The binder covers a surface of HEAT repeat domain-containing protein built from several helices and the loops beside them. One side is rich in arginine and histidine, a loop bearing an aspartate and two prolines lies in the middle, and a largely nonpolar patch surrounds a tyrosine on the other side. Every structure and outcome described here is computed, and none has been measured.

Target sequence: MTDEEHTNPPVARTFLSCATEVARLMDLGDAADVPEARRARHLAHAARKSLLERAHLPEEFFAPLLTAAVYDPDPSFCRWFVEPAVYAFGRRRVMTALLDYLRTGTDAEQAGAKRAWYCAHVPLHADRSPAYAAGRSRDPALDESRDVMDEWQQALRGSAT

Starting design, a 63-residue minibinder: DDFEDEEEKEEYEKNFELIFEYVKDNFDKEEKKEAFKVFKEFLSRRPKNEKAKELFEEFKKLL

Structure prediction before any mutation:
């Protein structure tokens, strides 16, 4: 008897598995022909390009995008999934999700939230994507999320203990 | 320190600059000190990138 549902535990989250899921949502291939060492970055790049072409994203994209942003180990690319998530779902919601990762995440998730936090503050700019045409909506200023930012600072002190 | 291509390098440098400028203009001193830890990580991943070194040194002056 096979009990694959019982003996097939969830794949541990890695940047590769997160980037693969985002690529799947964007109807992109899994890049199996790309060497494994480069595959996650390749998939993330393709997914980012596709995401920047879309003005609207379905609700089911939010968690995968935030998870991929948090699991990206390279701070060089921290805006790749944070930016489209802010455009599609709002800055406050993205910041709140990062705060949740900081409060309750694994060590890796907490580190990833810290890497992603600051790029969630960068103002939206129409020049980043034609889908985000100038004047669509004014991106909220820092003040509209001050309560979340205050909770972030408090959580940083708690996580350091 | 190697990027796959020039586009990745440009994304990195622009990312660093955008975040630096926002933190410089909008965060208080304690918030800047926390951000500095992340900027050290940015530089450590690309320690030979001249733009990142320049921004890092400018950030240190704000602390």

The binder meets this surface mainly through its first two helices. Each candidate adds mutations to the running best, initially the starting design, and is compared with it.

The first candidate combines Ile19Thr with Arg45Glu, and predicted affinity is far lower. Ile19, on the first helix, originally rests against the target's Tyr118 and Cys119, while Arg45, on the second, forms a salt bridge with target Asp74 and a hydrogen bond to the backbone of Pro73. The mutant cannot be placed reliably, so lost nonpolar contact and repulsion from Asp74 are only possible explanations.

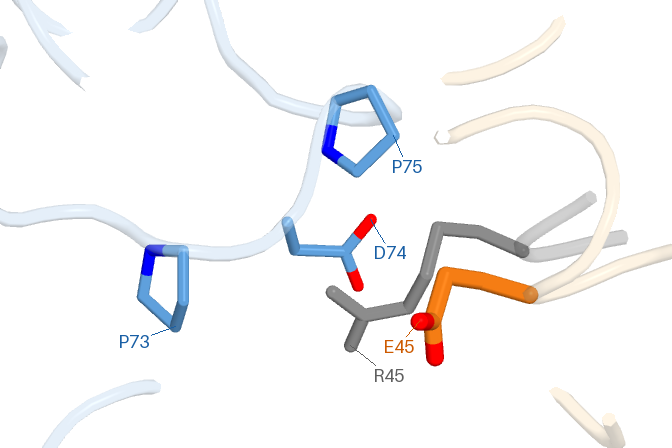
Arg45Glu beside Pro73, Asp74 and Pro75, with the old side chain gray, the new one orange and target residues blue. Only one of the repeated predictions is pictured each time, with dashes for its possible hydrogen bonds; the text follows the consensus of the predictions, so the two can differ.

With Glu7Leu and Glu11Arg, both on the first helix, the modelled interaction gets much weaker. Leu7 gives up a salt bridge to target Lys49. Arg11 lies against target Trp80 but loses the glutamate's hydrogen bond to it and its salt bridges to Arg48 and Arg128. A positive charge probably suits this basic patch poorly.

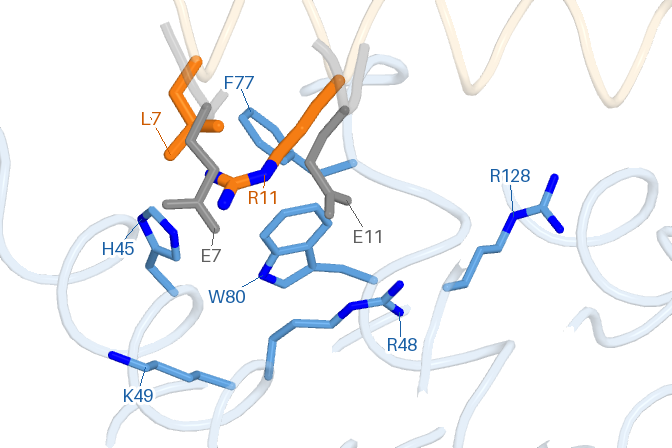
Glu11Arg and Glu7Leu with target Arg48, Lys49, Trp80 and Arg128.

Asn15Glu plus Tyr22Arg gives a much poorer predicted binder. Position 15 still touches target Arg79, and position 22, further along the first helix, still touches His121, Pro123 and Leu142. However, Arg22 brings its charge near the target's Arg91, which may contribute to the loss.

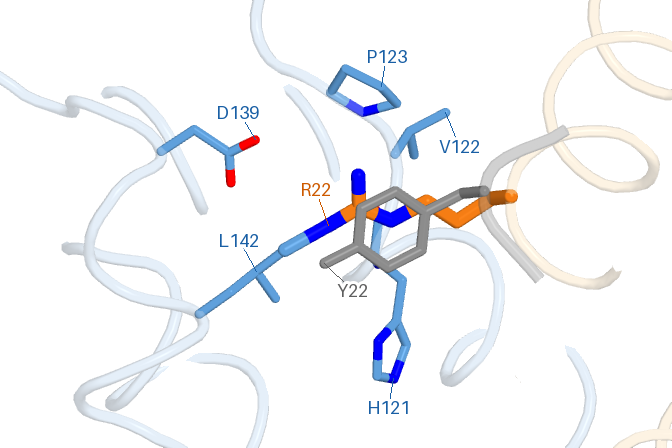
Tyr22Arg with target His121, Pro123 and Leu142.

Pairing Glu11Tyr with Phe42Leu is predicted to weaken binding greatly. Tyr11 contacts the target's Arg48, Arg79 and Trp80 and hydrogen-bonds to Glu83, but cannot make the former salt bridges. On the second helix, Leu42 keeps target Pro75 and trades Cys78 for Ser76. The new contacts apparently do not repay the loss of charge pairing, the aromatic ring at position 42, or both.

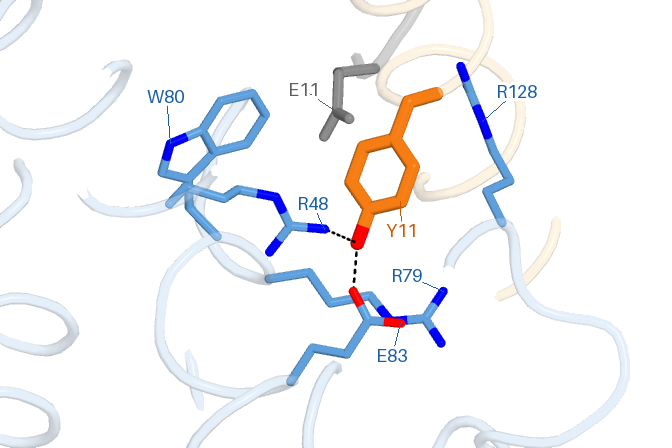
Glu11Tyr with target Arg48, Arg79, Trp80, Glu83 and Arg128.

Next come Asn15Gln and Ala35Glu, and predicted affinity is far lower. In the running best, Asn15 touches target Arg79 and Ala35, on the second helix, sits against target Tyr118. No dependable bound arrangement emerges for this candidate, though a long, charged side chain might fit badly where a methyl group meets a ring.

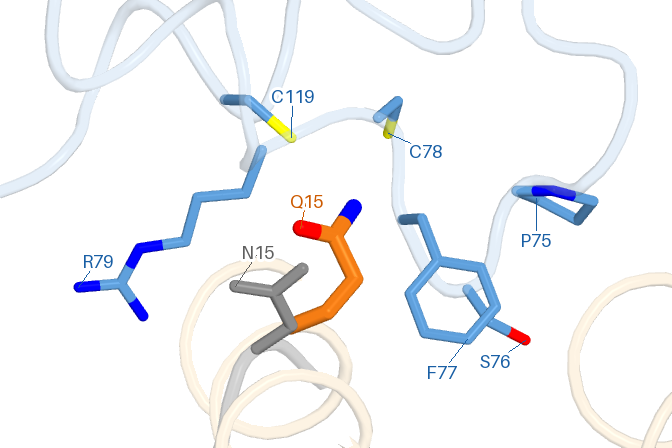
Asn15Gln with target Ser76, Cys78, Arg79 and Cys119.

Glu4Ile and Asn26Leu make the modelled interaction much weaker. In the binder's opening loop, Ile4 exchanges a salt bridge with target Arg38 for contact with Arg41, His42 and His45. Asn26 only grazes target Leu142, and Leu26 finds no lasting partner. The binder also shifts, and its Tyr22 leaves target Pro123 and Leu142, so the cost may be spread across the interface.

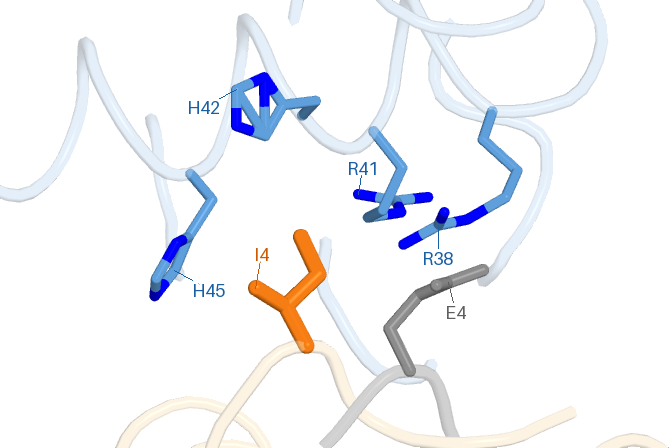
Glu4Ile with target Arg38, Arg41, His42 and His45.

Glu4Arg with Glu7Asp leaves predicted affinity about the same, and neither mutation is kept. Arg4 leans on target His45, while Asp7 has no consistent contact. The salt bridges to the target's Arg38 and Lys49 both disappear, suggesting that they contribute little, as is common for charge pairs exposed to water.

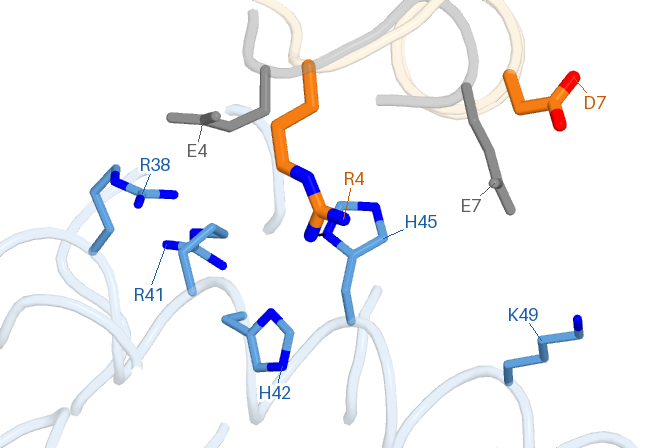
Glu4Arg and Glu7Asp with target Arg38, His45 and Lys49.

The candidate carrying Arg45Phe and Arg46Tyr is a far poorer predicted binder. Both arginines originally form salt bridges with target Asp74. Phe45 still covers the target loop from Pro73 to Pro75, and Tyr46, just past the second helix, hydrogen-bonds to Asp74. Neither offers that aspartate a positive charge, a plausible reason for the drop.

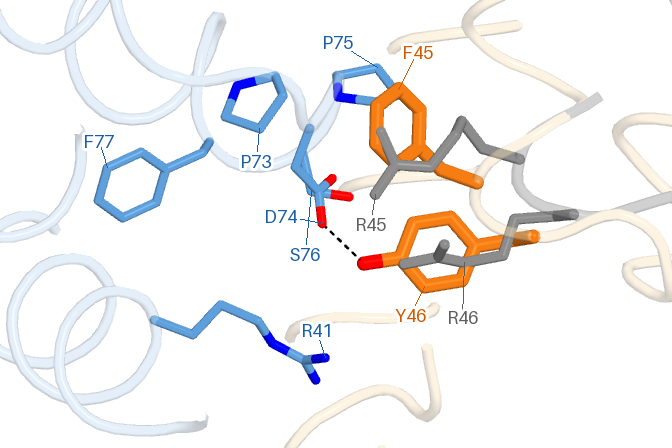
Arg45Phe and Arg46Tyr with target Pro73, Asp74 and Pro75.

Tyr22Asp and Ala35Ile are predicted to weaken binding sharply. Asp22 gains a salt bridge to target Arg79 and keeps Pro123, but abandons His121 and Leu142. The bulkier Ile35 remains on target Tyr118. The binder shifts and its Glu11 loses the bridge to target Arg128, so one new charge pair comes with the loss of another.

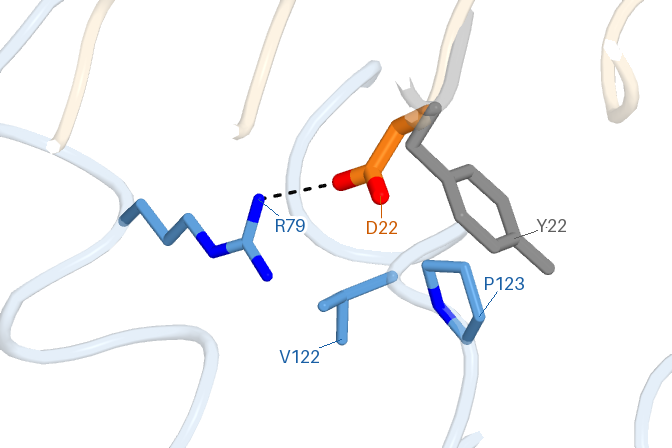
Tyr22Asp with target Arg79, Val122 and Pro123, the old binder overlaid on the new pose.

After Val23His and Val38Arg, predicted affinity is much lower. The valines approach target Tyr118 from different helices, Val23 only brushing it and Val38 resting against it. The mutant's placement is too uncertain to interpret, but larger, polar side chains could disrupt this nonpolar contact.

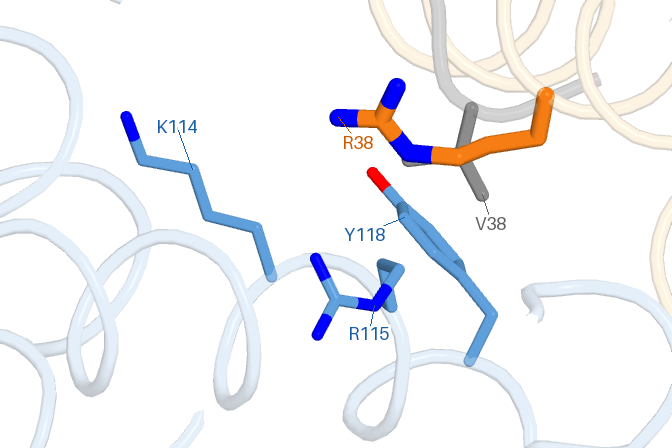
Val38Arg with target Lys114, Arg115 and Tyr118.

Leu18Ile together with Arg46Asn makes the modelled interaction far weaker. Ile18 preserves the leucine's contact with target Val122. Asn46 hydrogen-bonds to the target's Asp74 and Ser76 in place of the salt bridge. This again hints that position 46 needs its charge, although the altered branching at position 18 may also matter.

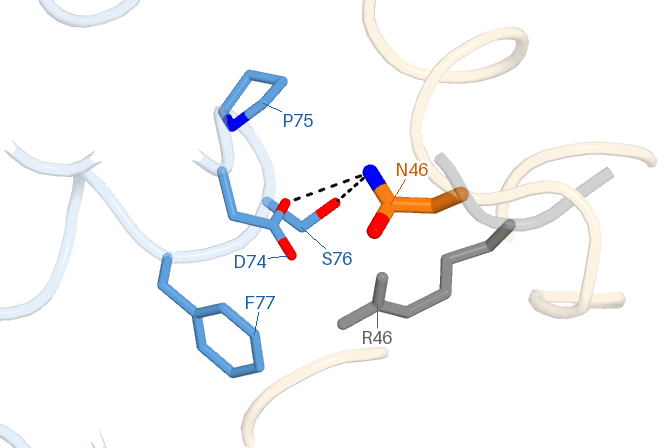
Arg46Asn with target Asp74 and Ser76.

Glu31Ile and Glu41Ala, both on the second helix, yield a much poorer predicted binder. Position 31 stays against target Gln153. Ala41 keeps target Pro75 but loses the packing and salt bridge with Arg115, and binder Arg45 loses its hydrogen bond to target Pro73. These losses could explain the result, as could putting isoleucine in polar surroundings.

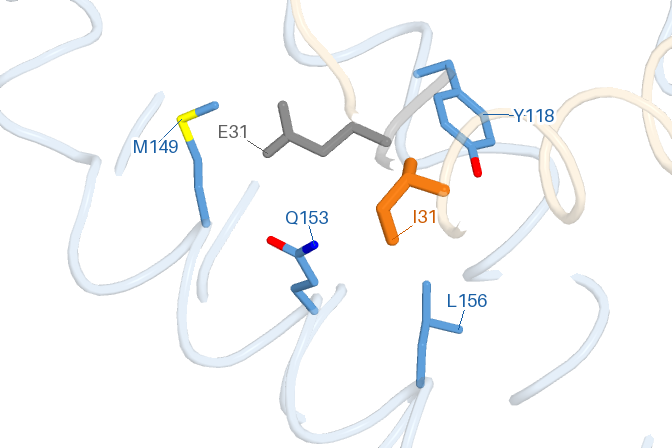
Glu31Ile with target Tyr118, Met149, Gln153 and Leu156.

With Glu11Asp and Ala35Lys, predicted affinity is far lower. Asp11 retains the glutamate's partners and adds a salt bridge to target Arg79. Lys35, however, hardly meets target Tyr118, and the binder's Ile19 and Tyr22 lose target Cys119 and Leu142, respectively. Disturbed packing seems to outweigh the extra polar contacts.

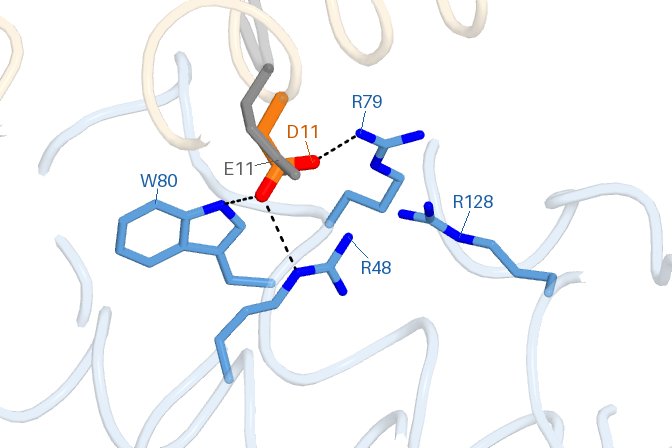
Glu11Asp with target Arg48, Arg79, Trp80 and Arg128.

With Glu8Tyr and Arg45Ile, the modelled interaction gets stronger, and this candidate becomes the running best. On the first helix, Tyr8 keeps the contacts with target His45, Phe77 and Trp80 and adds Arg41. A ring plausibly suits these aromatic and cationic neighbours better than a glutamate that makes no salt bridge. Ile45 rests on target Pro75 without the arginine's polar bonds, a loss perhaps tolerated because binder Arg46 still pairs with Asp74. The binder's Phe16 also gains contact with Pro75 as its Phe42 moves to target Ser76. Neither mutation can be credited alone.

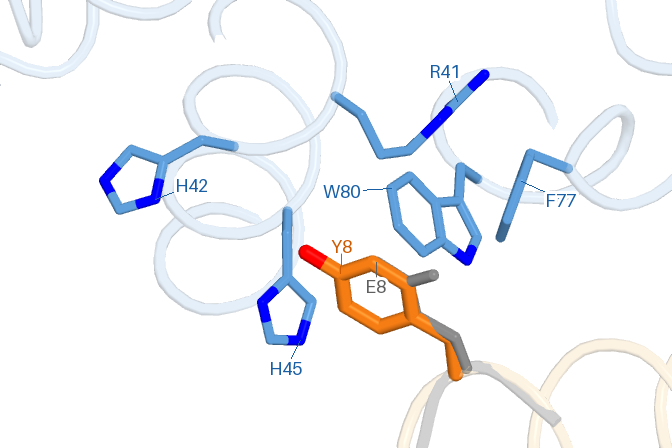
Glu8Tyr with target Arg41, His45, Phe77 and Trp80.

Adding Glu7Ser and Glu11Gln to this design is predicted to weaken binding greatly. Glu7 now only skims target His45, so serine removes little. Gln11 keeps the hydrogen bond and packing with target Trp80 but loses the salt bridges to Arg48 and Arg128. Because glutamine is nearly glutamate's shape, this points to the importance of the charge itself.

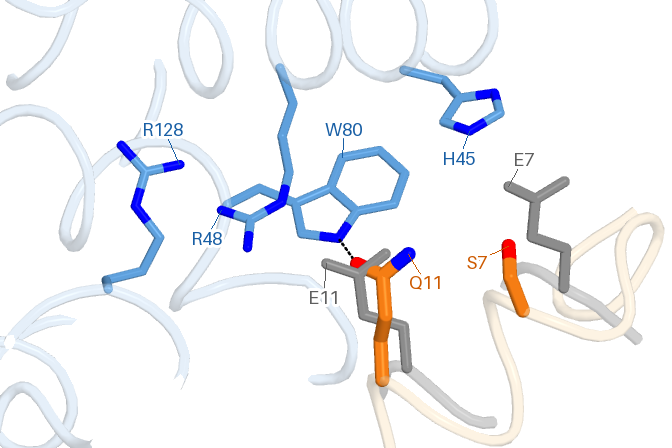
Glu11Gln and Glu7Ser with target His45, Arg48, Trp80 and Arg128.

Lys14Glu and Ile19Val leave the modelled interaction essentially unchanged and are not carried forward. Position 14 loses only a marginal contact with target Arg128. Val19 no longer reaches target Val122 but holds Tyr118 and Cys119, so a smaller nonpolar residue appears adequate. Binder Glu41 also loses its bridge to target Arg115 without evident net cost.

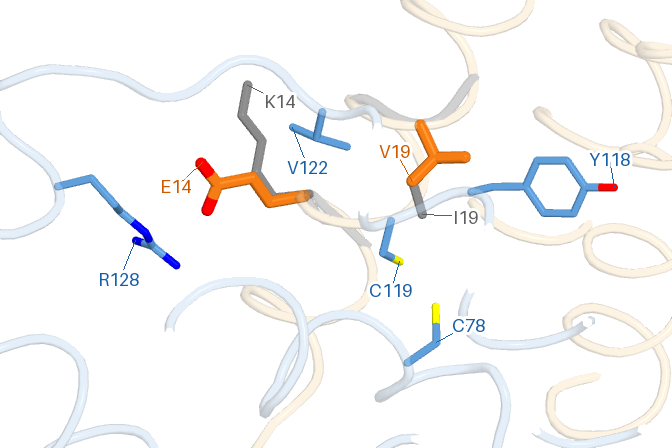
Ile19Val and Lys14Glu with target Tyr118, Cys119, Val122 and Arg128.

Tyr12Ala with Tyr22Val gives a better predicted binder, and both mutations join the running best. Ala12 keeps target Ser76 but loses Phe77, while Val22 keeps His121 but loses Pro123 and Leu142. Elsewhere, binder Asn26 now rests on Leu142 and binder Glu7 hydrogen-bonds to target His45. Smaller side chains may let the first helix settle more comfortably, but the contacts alone do not explain the gain.

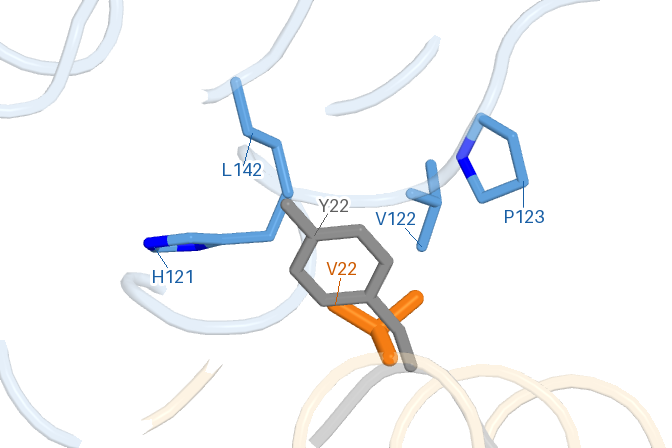
Tyr22Val with target His121, Pro123 and Leu142.

Glu34Gln and Ala35Trp make predicted affinity much lower. Gln34 stays on target Leu156 and adds a hydrogen bond to Gln153. Trp35 still touches target Tyr118, but the hydrogen bond that the Ala35 backbone makes to it in the running best is gone, as is a salt bridge between binder Glu31 and target Arg146. The large ring may hold the second helix away.

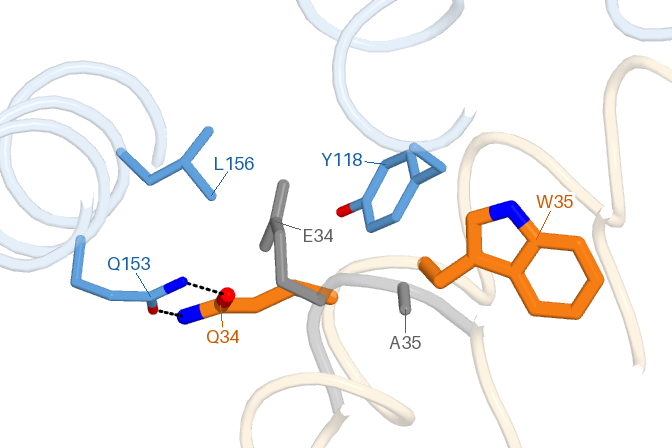
Glu34Gln and Ala35Trp with target Tyr118, Gln153 and Leu156.

The best design overall carries Glu8Tyr, Tyr12Ala, Tyr22Val and Arg45Ile. Its predicted affinity is far higher than that of the starting design, and its interface is modelled with confidence.

Final sequence: DDFEDEEYKEEAEKNFELIFEVVKDNFDKEEKKEAFKVFKEFLSIRPKNEKAKELFEEFKKLL

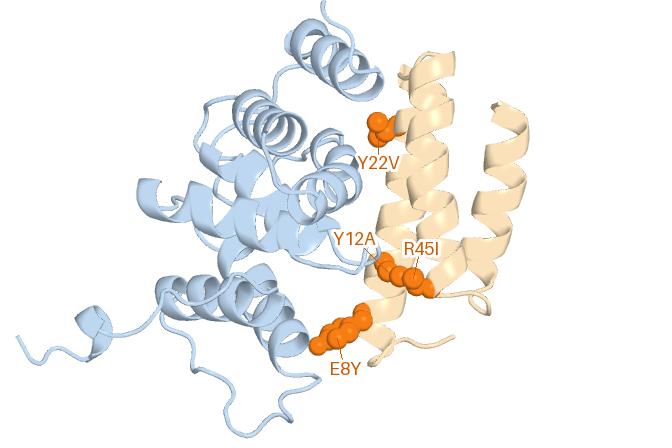
The whole final complex, with the target pale blue, the binder pale orange and side chains that differ from the start as orange spheres.

For this target, the predictions favor two charged anchors on the binder: glutamate at position 11, facing target Arg48 and Trp80, and arginine at position 46, facing target Asp74. They also favor compact nonpolar residues around target Tyr118, namely isoleucine or valine at binder position 19, alanine at 35 and valine at 38, alongside the unmutated Phe27. Tyrosine at 8, against the target's His45, Phe77 and Trp80, is favored together with isoleucine at 45, and small side chains are favored jointly at 12 and 22. The starting salt bridges at binder positions 4 and 7 appear dispensable.

Since the mutations come in pairs, each preference is an inference. With that caution, the predictions argue against removing the charge at 11 or 46, enlarging Ala35, putting a charge at 22, or crowding the target's Tyr118 with polar side chains.